Biochemist: The target is a CAP domain-containing protein from Pseudomonadota, possibly just one domain of it, and the binder is a nanobody, numbered sequentially along its chain.

The target sequence is MSANVSWVLLLLVGALLQPAQADLPATSRPTAIEQRVLELVNEARSRGQRCGREHFPAADPLSLARPLRSAADAHARDMARRSYFEHRAMDGSQPKDRVLRAGYRPRLTGENIAFGPESAEEVVAGWLESPGHCANLMDQRFIDMGVAVALGRQRGHFYWVQVLGAPLR

The starting nanobody is QVQLQESGGGLVQPGGSLRLSCAASGSLSSFIAMGWYRQAPGKQRELVAAISSGGRTSYADSVKGRFTISRDNAKNTVYLQMNSLKPEDTAVYYCTAIERFADGGYWGQGTQVTVSS

A model of the two together, with the target as the first chain:
């Protein structure tokens, strides 16, 4: 039950002594996972991709946007906490509603979700092999993205949410 | 196109038992997880039990020790054994299944469970 105290203390200096990590506002820096997903998505966008039977030309790289990560994190955590897997949240909100709530004013919004991948590499590869998700990744109209992953009630229950946006401005 | 069909619901007295079945139209091997949700009138759907492709199970606190989820890959069927039923277990029970990269879970049409004296 108790993790090995020696190992836990070394790992916990940043985690347990900072009890607000799960409660931190969405103004926190991007995670290593979000940065890695961005790298992989932008690598795919730098070249043309075939999404199912449709060819998508190369697109400009996406940028991270904190409000989009916040929207992604809220949805990933809600899905994990309430054990469901849908774009429509339990409060009835759709991706655009969550993006607006997080302070991003979108001209365009997209969302990719996944259940189960254990790494940035796995989730991006899976989205690229899914024609609809791949089309979202390669849509040249998107400018920004955010991504989050949340752990569900059991080990291995990883809920991923990527939010894509183009600002209204 | 995945279809899920629940069966086994009905009326039962408190303390009784029921076994729900969920037959899938395709192989269970395509799903990373399957499970059961329930929805009582005027309430949100809640997870009751889940089982992964590897056989790992999880349960809502309200049903632990009373309900057991299992799967039979040869019959493409997931089961929910419900023992020691209480009036609070009255709900429509939905079978659900998840593929890793779908746009949401698959859902059955639901089966009514009513626990009443």
């Amino acid at each position: 039950m108790s993790a090995n105290v020696s190992w836990v203390l070394l790992l916990l200096v940043g985690a347990l002594l900072q009890p607000a990590q799960a409660d931190l506002p969405a103004t926190s820096r991007p995670t290593a996972i979000e940065q890695r997903v961005l790298e992989l998505v932008n690598e795919a966008r730098s070249r043309g991709q075939r999404c199912g039977r449709e060819h998508f030309p190369a697109a400009d790289p996406l940028s991270l946007a904190r409000p989009l990560r916040s929207a992604a994190d809220a949805h990933a955590r809600d899905m994990a906490r309430r054990s469901y897997f849908e774009h429509r949240a339990m409060d009835g909100s759709q991706p655009k509603d969550r993006v607006l709530r997080a302070g991003y004013r979108p001209r365009l919004t997209g969302e990719n979700i996944a259940f189960g991948p254990e790494s940035a590499e796995e989730v991006v590869a899976g989205w690229l092999e899914s024609p609809g998700h791949c089309a979202n990744l390669m849509d040249q109209r998107f400018i920004d993205m955010g991504v989050a992953v949340a752990l569900g009630r059991q080990r291995g229950h990883f809920y991923w949410v990527q939010v894509l946006g183009a600002p209204l401005r | 196109q995945v279809q899920l069909q629940e069966s086994g619901g009905g009326l039962v007295q408190p303390g009784g038992s029921l076994r729900l079945s969920c037959a899938a139209s395709g192989s269970l091997s395509s799903f990373i997880a399957m499970g059961w949700y329930r929805q009582a009138p005027g309430k949100q759907r809640e997870l009751v039990a889940a089982i992964s492709s590897g056989g790992r199970t999880s349960y809502a606190d309200s049903v632990k020790g009373r309900f057991t989820i299992s799967r039979d890959n040869a019959k493409n069927t997931v089961y929910l054994q419900m023992n020691s039923l209480k009036p609070e277990d009255t709900a429509v029970y939905y079978c659900t299944a998840i593929e890793r990269f779908a746009d949401g879970g698959y859902w059955g049409q639901g089966t009514q469970v009513t626990v009443s004296s």

What does the site look like?

Structural biologist: It spans target strand residues Ile113 to Phe115, helical residues including Glu122, Trp127 and His133, and loops around Ser83 to His87 and Arg153 to His157. The nanobody meets it with all three CDR loops and some framework. All the structures and outcomes here are computed, and none has been checked by experiment.

Biochemist: Each candidate is an edit to the parent, the best binder so far. What does Asp103→Arg do in CDR3?

Structural biologist: Predicted binding is reduced. The binder's Asp103 hydrogen-bonds to target His133, whereas with arginine no reliable binding arrangement emerges. A long, positive side chain is probably a poor substitute for a short hydrogen-bond acceptor.

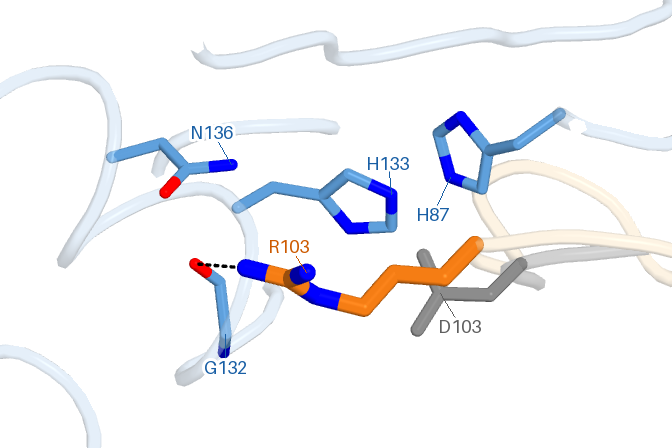
Asp103→Arg near target His87, Gly132, His133 and Asn136, with the old side chain gray, the new one orange and target residues blue. These views use one predicted model apiece and draw its polar contacts as dashes; the text goes by what most predictions agree on, which may be fewer bonds.

Biochemist: And Asp103→Gly?

Structural biologist: That also reduces predicted binding. Glycine has no side chain to reach target His133, and the placement of the binder becomes uncertain. Since glycine cannot crowd anything, the aspartate itself seems to contribute.

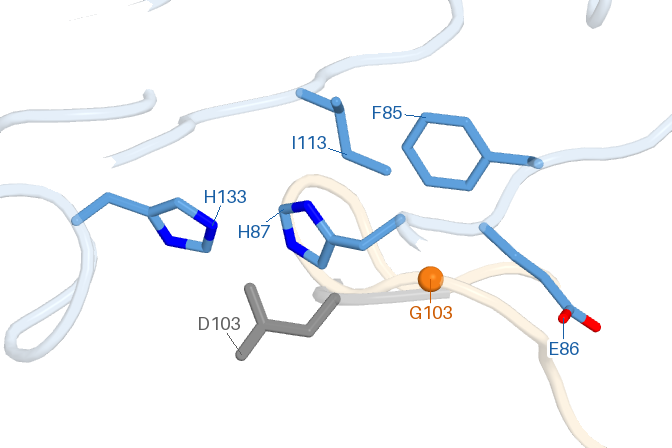
Asp103→Gly with target Phe85, Glu86, His87, Ile113 and His133.

Biochemist: What about Ser58→Asp in CDR2?

Structural biologist: Predicted binding is improved. The serine rests against target Gln154, while the aspartate forms a salt bridge with target Arg153. That loop also carries Arg155, so a negative charge plausibly suits it. This candidate becomes the parent.

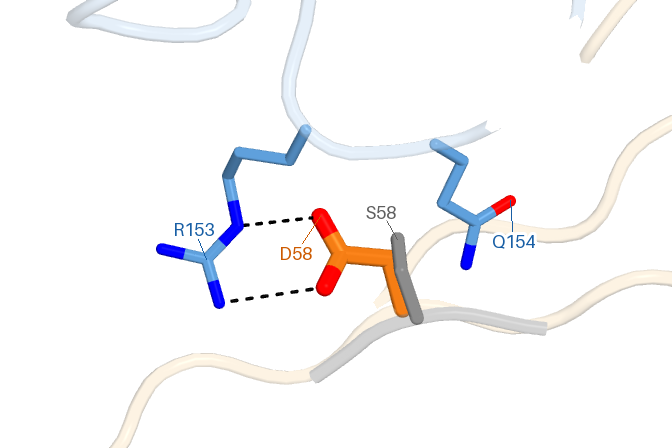
Ser58→Asp beside target Arg153 and Gln154.

Biochemist: How does Gly105→Lys fare in CDR3?

Structural biologist: It greatly reduces predicted binding. The backbone of Gly105 hydrogen-bonds to the backbone of target Phe85 and also to target Glu86. With lysine the complex cannot be modelled with confidence, perhaps because a long side chain is hard to fit where two main chains run so close.

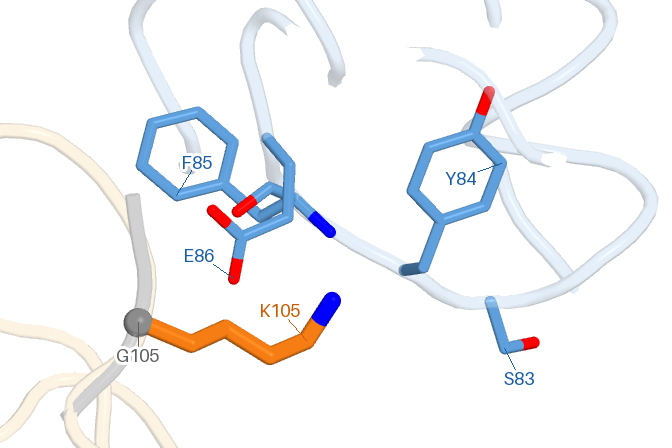
Gly105→Lys, laid onto the parent's pose, with target Ser83, Tyr84, Phe85 and Glu86.

Biochemist: Over in CDR1, what happens with Ala33→Trp?

Structural biologist: Predicted binding is sharply reduced. The alanine only grazes target Phe115, and the tryptophan candidate has no dependable docking. I suspect its rigid double ring is more than the space can hold.

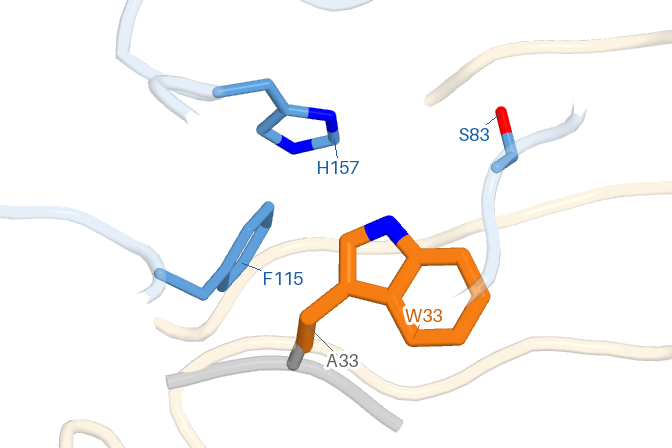
Ala33→Trp with target Ser83, Phe115 and His157.

Biochemist: And Ala33→Leu?

Structural biologist: This edit improves predicted binding. Where alanine hardly reached target Phe115, leucine sits against both that ring and target His157. A medium-sized hydrophobic side chain appears to fill a gap that tryptophan overfills. Elsewhere, a hydrogen bond that the parent makes from its Asp103 to target His87 is lost, but the balance is favorable, and Leu33 is carried forward with Asp58.

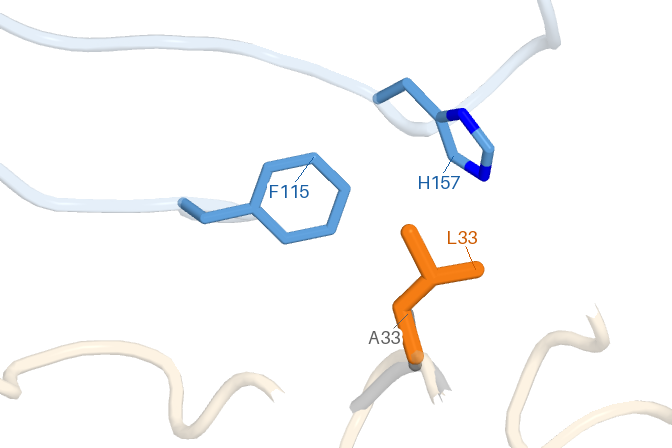
Ala33→Leu beside target Phe115 and His157.

Biochemist: Back in CDR3, what is the effect of Gly104→Asp?

Structural biologist: Predicted binding is much reduced. The glycine makes only glancing contact with target Phe85, Glu86 and Ile113, yet aspartate leaves the binder without a convincing position. Crowding could be responsible, as could a negative charge close to Glu86.

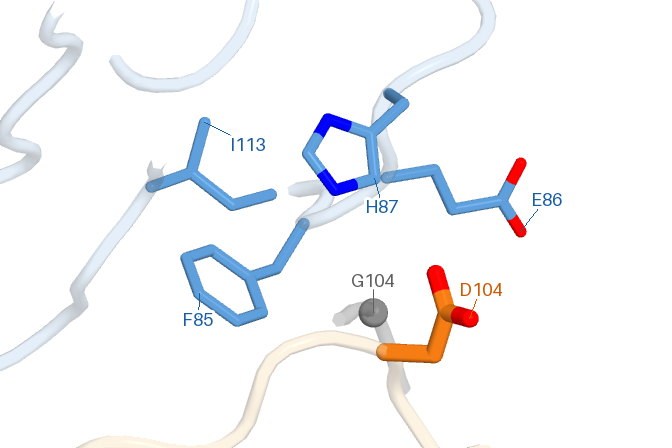
Gly104→Asp with target Phe85, Glu86, His87 and Ile113.

Biochemist: What about Gly104→Leu, which adds no charge?

Structural biologist: Again, predicted binding is greatly reduced. Leucine might seem a match for target Phe85 and Ile113, which the glycine brushes, but no trustworthy complex results. Charge therefore cannot explain both edits. There may be too little room, or the loop may need a backbone shape that glycine adopts most easily.

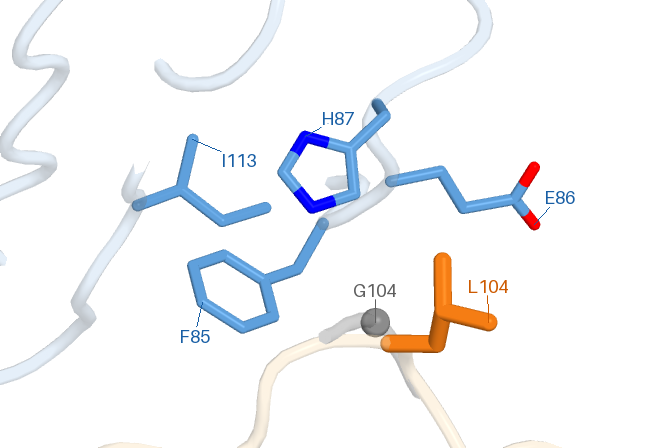
Gly104→Leu with target Phe85, Glu86, His87 and Ile113.

Biochemist: How does Gly105→Trp come out?

Structural biologist: With predicted binding heavily reduced. The glycine's backbone hydrogen bonds to target Phe85 and Glu86 give way to an uncertain arrangement. Tryptophan and lysine differ in chemistry but are both large, which points to size as the trouble.

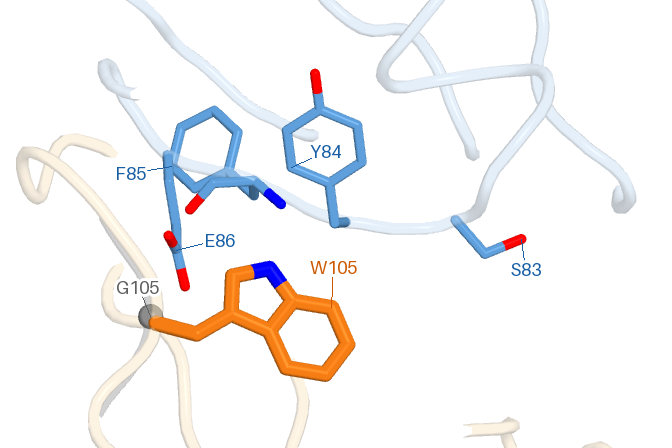
Gly105→Trp with target Ser83, Tyr84, Phe85 and Glu86.

Biochemist: And Gly105→Ser?

Structural biologist: Predicted binding is greatly improved. Serine keeps the main-chain hydrogen bond with target Phe85, and in place of the glycine's bond to Glu86, its hydroxyl makes a second bond to the Phe85 backbone. The binder's Asp103 also regains its hydrogen bond to target His87. Serine seems small enough to fit while helping to hold this stretch of CDR3 in place, and it joins Leu33 and Asp58 in the parent.

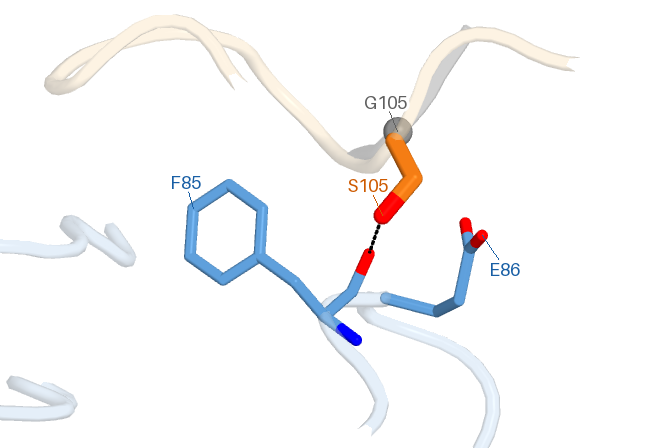
Gly105→Ser beside target Phe85 and Glu86.

Biochemist: What does Arg100→Ile do, also in CDR3?

Structural biologist: It reduces predicted binding by a wide margin. Arg100 forms a salt bridge with target Glu122 and a main-chain hydrogen bond with target Phe115, while isoleucine holds no lasting contact. The binder's Leu33, Leu47 and Arg56 also lose their packing against target His157, Arg153 and Gln154, respectively. That suggests the arginine steadies the interface well beyond its own neighbors.

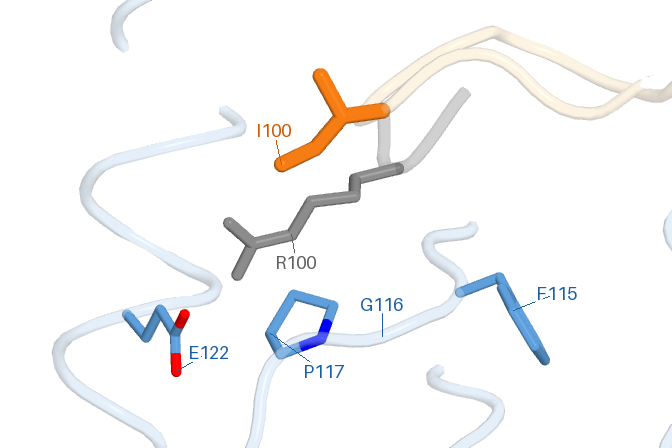
Arg100→Ile with target Phe115, Gly116, Pro117 and Glu122.

Biochemist: What happens with Asp103→Leu?

Structural biologist: Predicted binding is strongly reduced. In this parent the aspartate hydrogen-bonds to target His87 and His133 and lies against His87. Leucine instead nestles against target Ala114 and His133, and the binder shifts. Its Arg100 loses the backbone bond to target Phe115, and its Leu47 and Asp58 lose packing with target Arg153 and Gln154. Taken with arginine and glycine, this implies that the position needs aspartate's hydrogen bonding to the histidines.

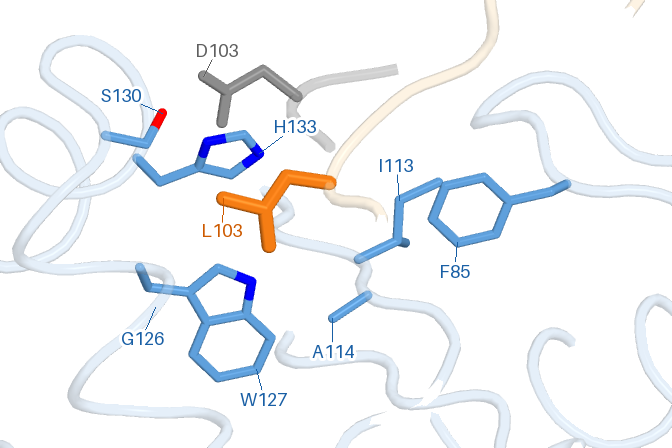
Asp103→Leu, with the old binder laid onto the new pose, among target Phe85, Ile113, Ala114, Gly126, Trp127, Ser130 and His133.

Biochemist: And Phe101→Leu in the same loop?

Structural biologist: The result is a large reduction in predicted binding. The binder's phenylalanine is tucked among target Ala114, Pro117, Val123, Gly126 and Trp127, with its backbone hydrogen-bonded to His133. Leucine reaches only Gly126 and Glu129. The binder's Arg100 gains a salt bridge to target Glu129 but loses its backbone bond to Phe115, its Leu47 moves from target Arg153 to Ser83, and its Arg56 loses packing with target Gln154. Leucine apparently cannot fill this hydrophobic pocket as the ring does.

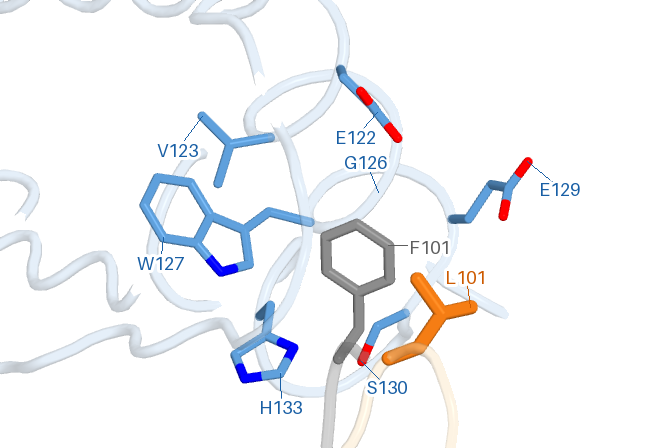
Phe101→Leu with target Glu122, Val123, Gly126, Trp127, Glu129, Ser130 and His133.

Biochemist: How about Ser105→Phe?

Structural biologist: Predicted binding is reduced severely. Serine makes two hydrogen bonds to the backbone of target Phe85, whereas phenylalanine lacks the hydroxyl and yields no credible docking. Together with lysine and tryptophan, it suggests that only a small residue fits here.

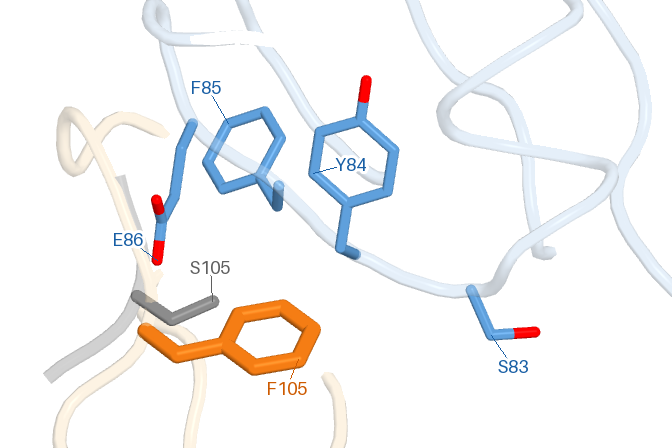
Ser105→Phe with target Ser83, Tyr84, Phe85 and Glu86.

Biochemist: In CDR2, what does Asp58→Val do?

Structural biologist: It reduces predicted binding. Valine lies against target Arg153 and Gln154 just as aspartate does, but cannot form the salt bridge with Arg153. Neutral serine also does less well than aspartate, so the charge is the likely advantage.

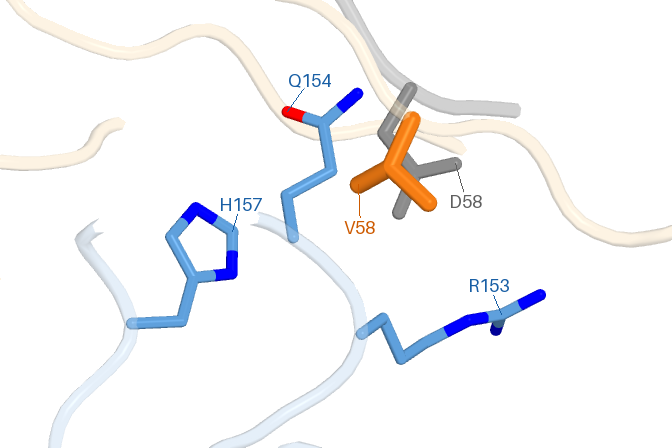
Asp58→Val with target Arg153, Gln154 and His157.

Biochemist: What about Phe101→Ile?

Structural biologist: Predicted binding is far reduced from the parent's. Isoleucine touches target Gly126, Trp127 and His133, but misses Ala114, Pro117 and Val123, which the ring reaches. New contacts appear from the binder's Leu47 to target Ser83, from its Arg100 to Pro117, and from its Ala102 backbone to His133, without making up the difference. As with leucine, being hydrophobic seems insufficient without the ring's size and flat shape.

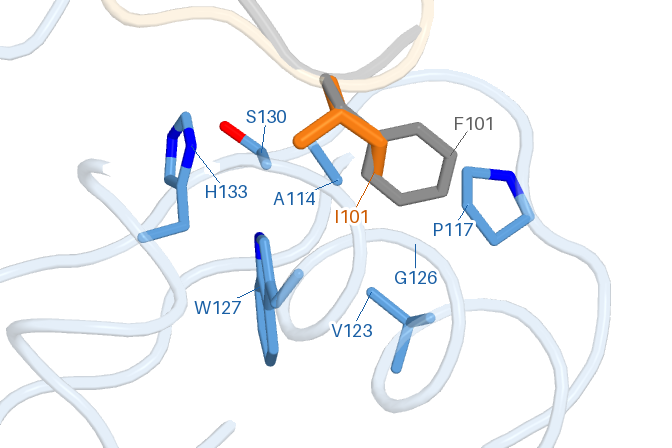
Phe101→Ile with target Ala114, Pro117, Val123, Gly126, Trp127, Ser130 and His133.

Biochemist: How does Gly104→Tyr fare?

Structural biologist: Predicted binding is substantially reduced. The glycine's light contacts with target Phe85, Glu86 and Ile113 are replaced by a complex too uncertain to interpret. Acidic, aliphatic and aromatic replacements all cost heavily, which those faint contacts alone do not explain. Tight space or backbone shape remains my best guess.

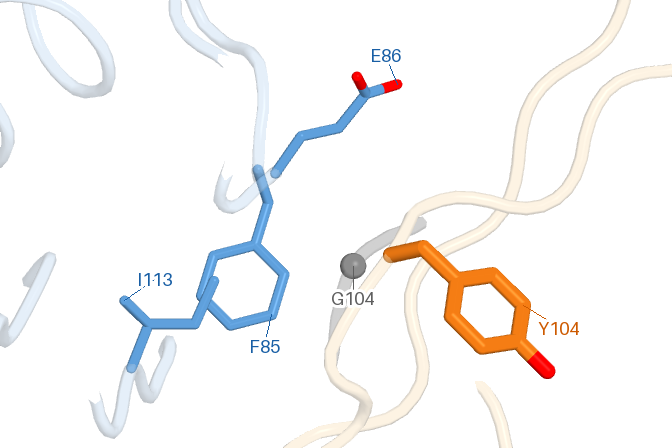
Gly104→Tyr with target Phe85, Glu86 and Ile113.

Biochemist: And Arg100→Tyr?

Structural biologist: That greatly reduces predicted binding. Tyrosine still reaches target Glu122, but with a hydrogen bond in place of the salt bridge, and the main-chain bond to target Phe115 is gone. Isoleucine loses the same two interactions, so arginine's charge and flexible length probably both matter.

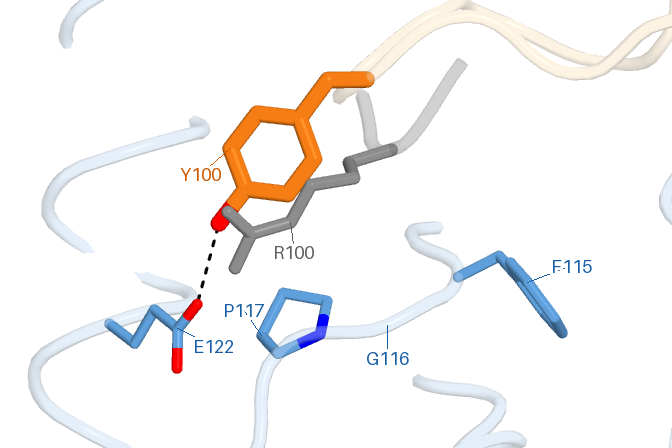
Arg100→Tyr with target Phe115, Gly116, Pro117 and Glu122.

Biochemist: Which design is best overall, then?

Structural biologist: The one carrying Ala33→Leu, Ser58→Asp and Gly105→Ser. Its predicted binding is greatly improved over the start, and its interface is modelled with confidence.

Its sequence is QVQLQESGGGLVQPGGSLRLSCAASGSLSSFILMGWYRQAPGKQRELVAAISSGGRTDYADSVKGRFTISRDNAKNTVYLQMNSLKPEDTAVYYCTAIERFADGSYWGQGTQVTVSS

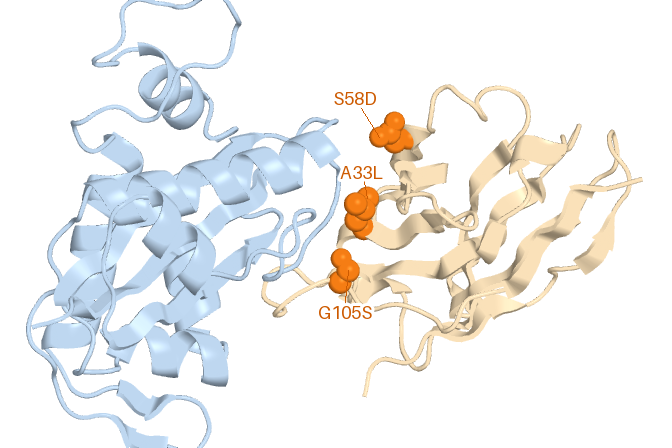
The final complex, with the target pale blue, the binder pale orange and the side chains that differ from the start as orange spheres.

Biochemist: So what does this target want from a binder?

Structural biologist: The predictions favor a closely fitted CDR3. That means arginine at binder position 100 for target Glu122, phenylalanine at 101 for the pocket by target Val123 and Trp127, and aspartate at 103 for target His87 and His133. Glycine is preferred at 104, and a small serine at 105 to bond with the target's Phe85 backbone.

Outside CDR3, they favor a medium hydrophobic residue at binder position 33, against target Phe115 and His157, and a negative charge at 58, facing target Arg153. The binder's Ile32 and Ile98 also cover target Phe115, and its framework Tyr37 and Trp107 hydrogen-bond to target Ser83 and Glu86, though no candidate tests those positions.

The predictions argue against tryptophan at binder position 33, replacing the glycine at 104, large side chains at 105, aliphatic substitutes for the ring at 101, and giving up the charges at 58, 100 or 103.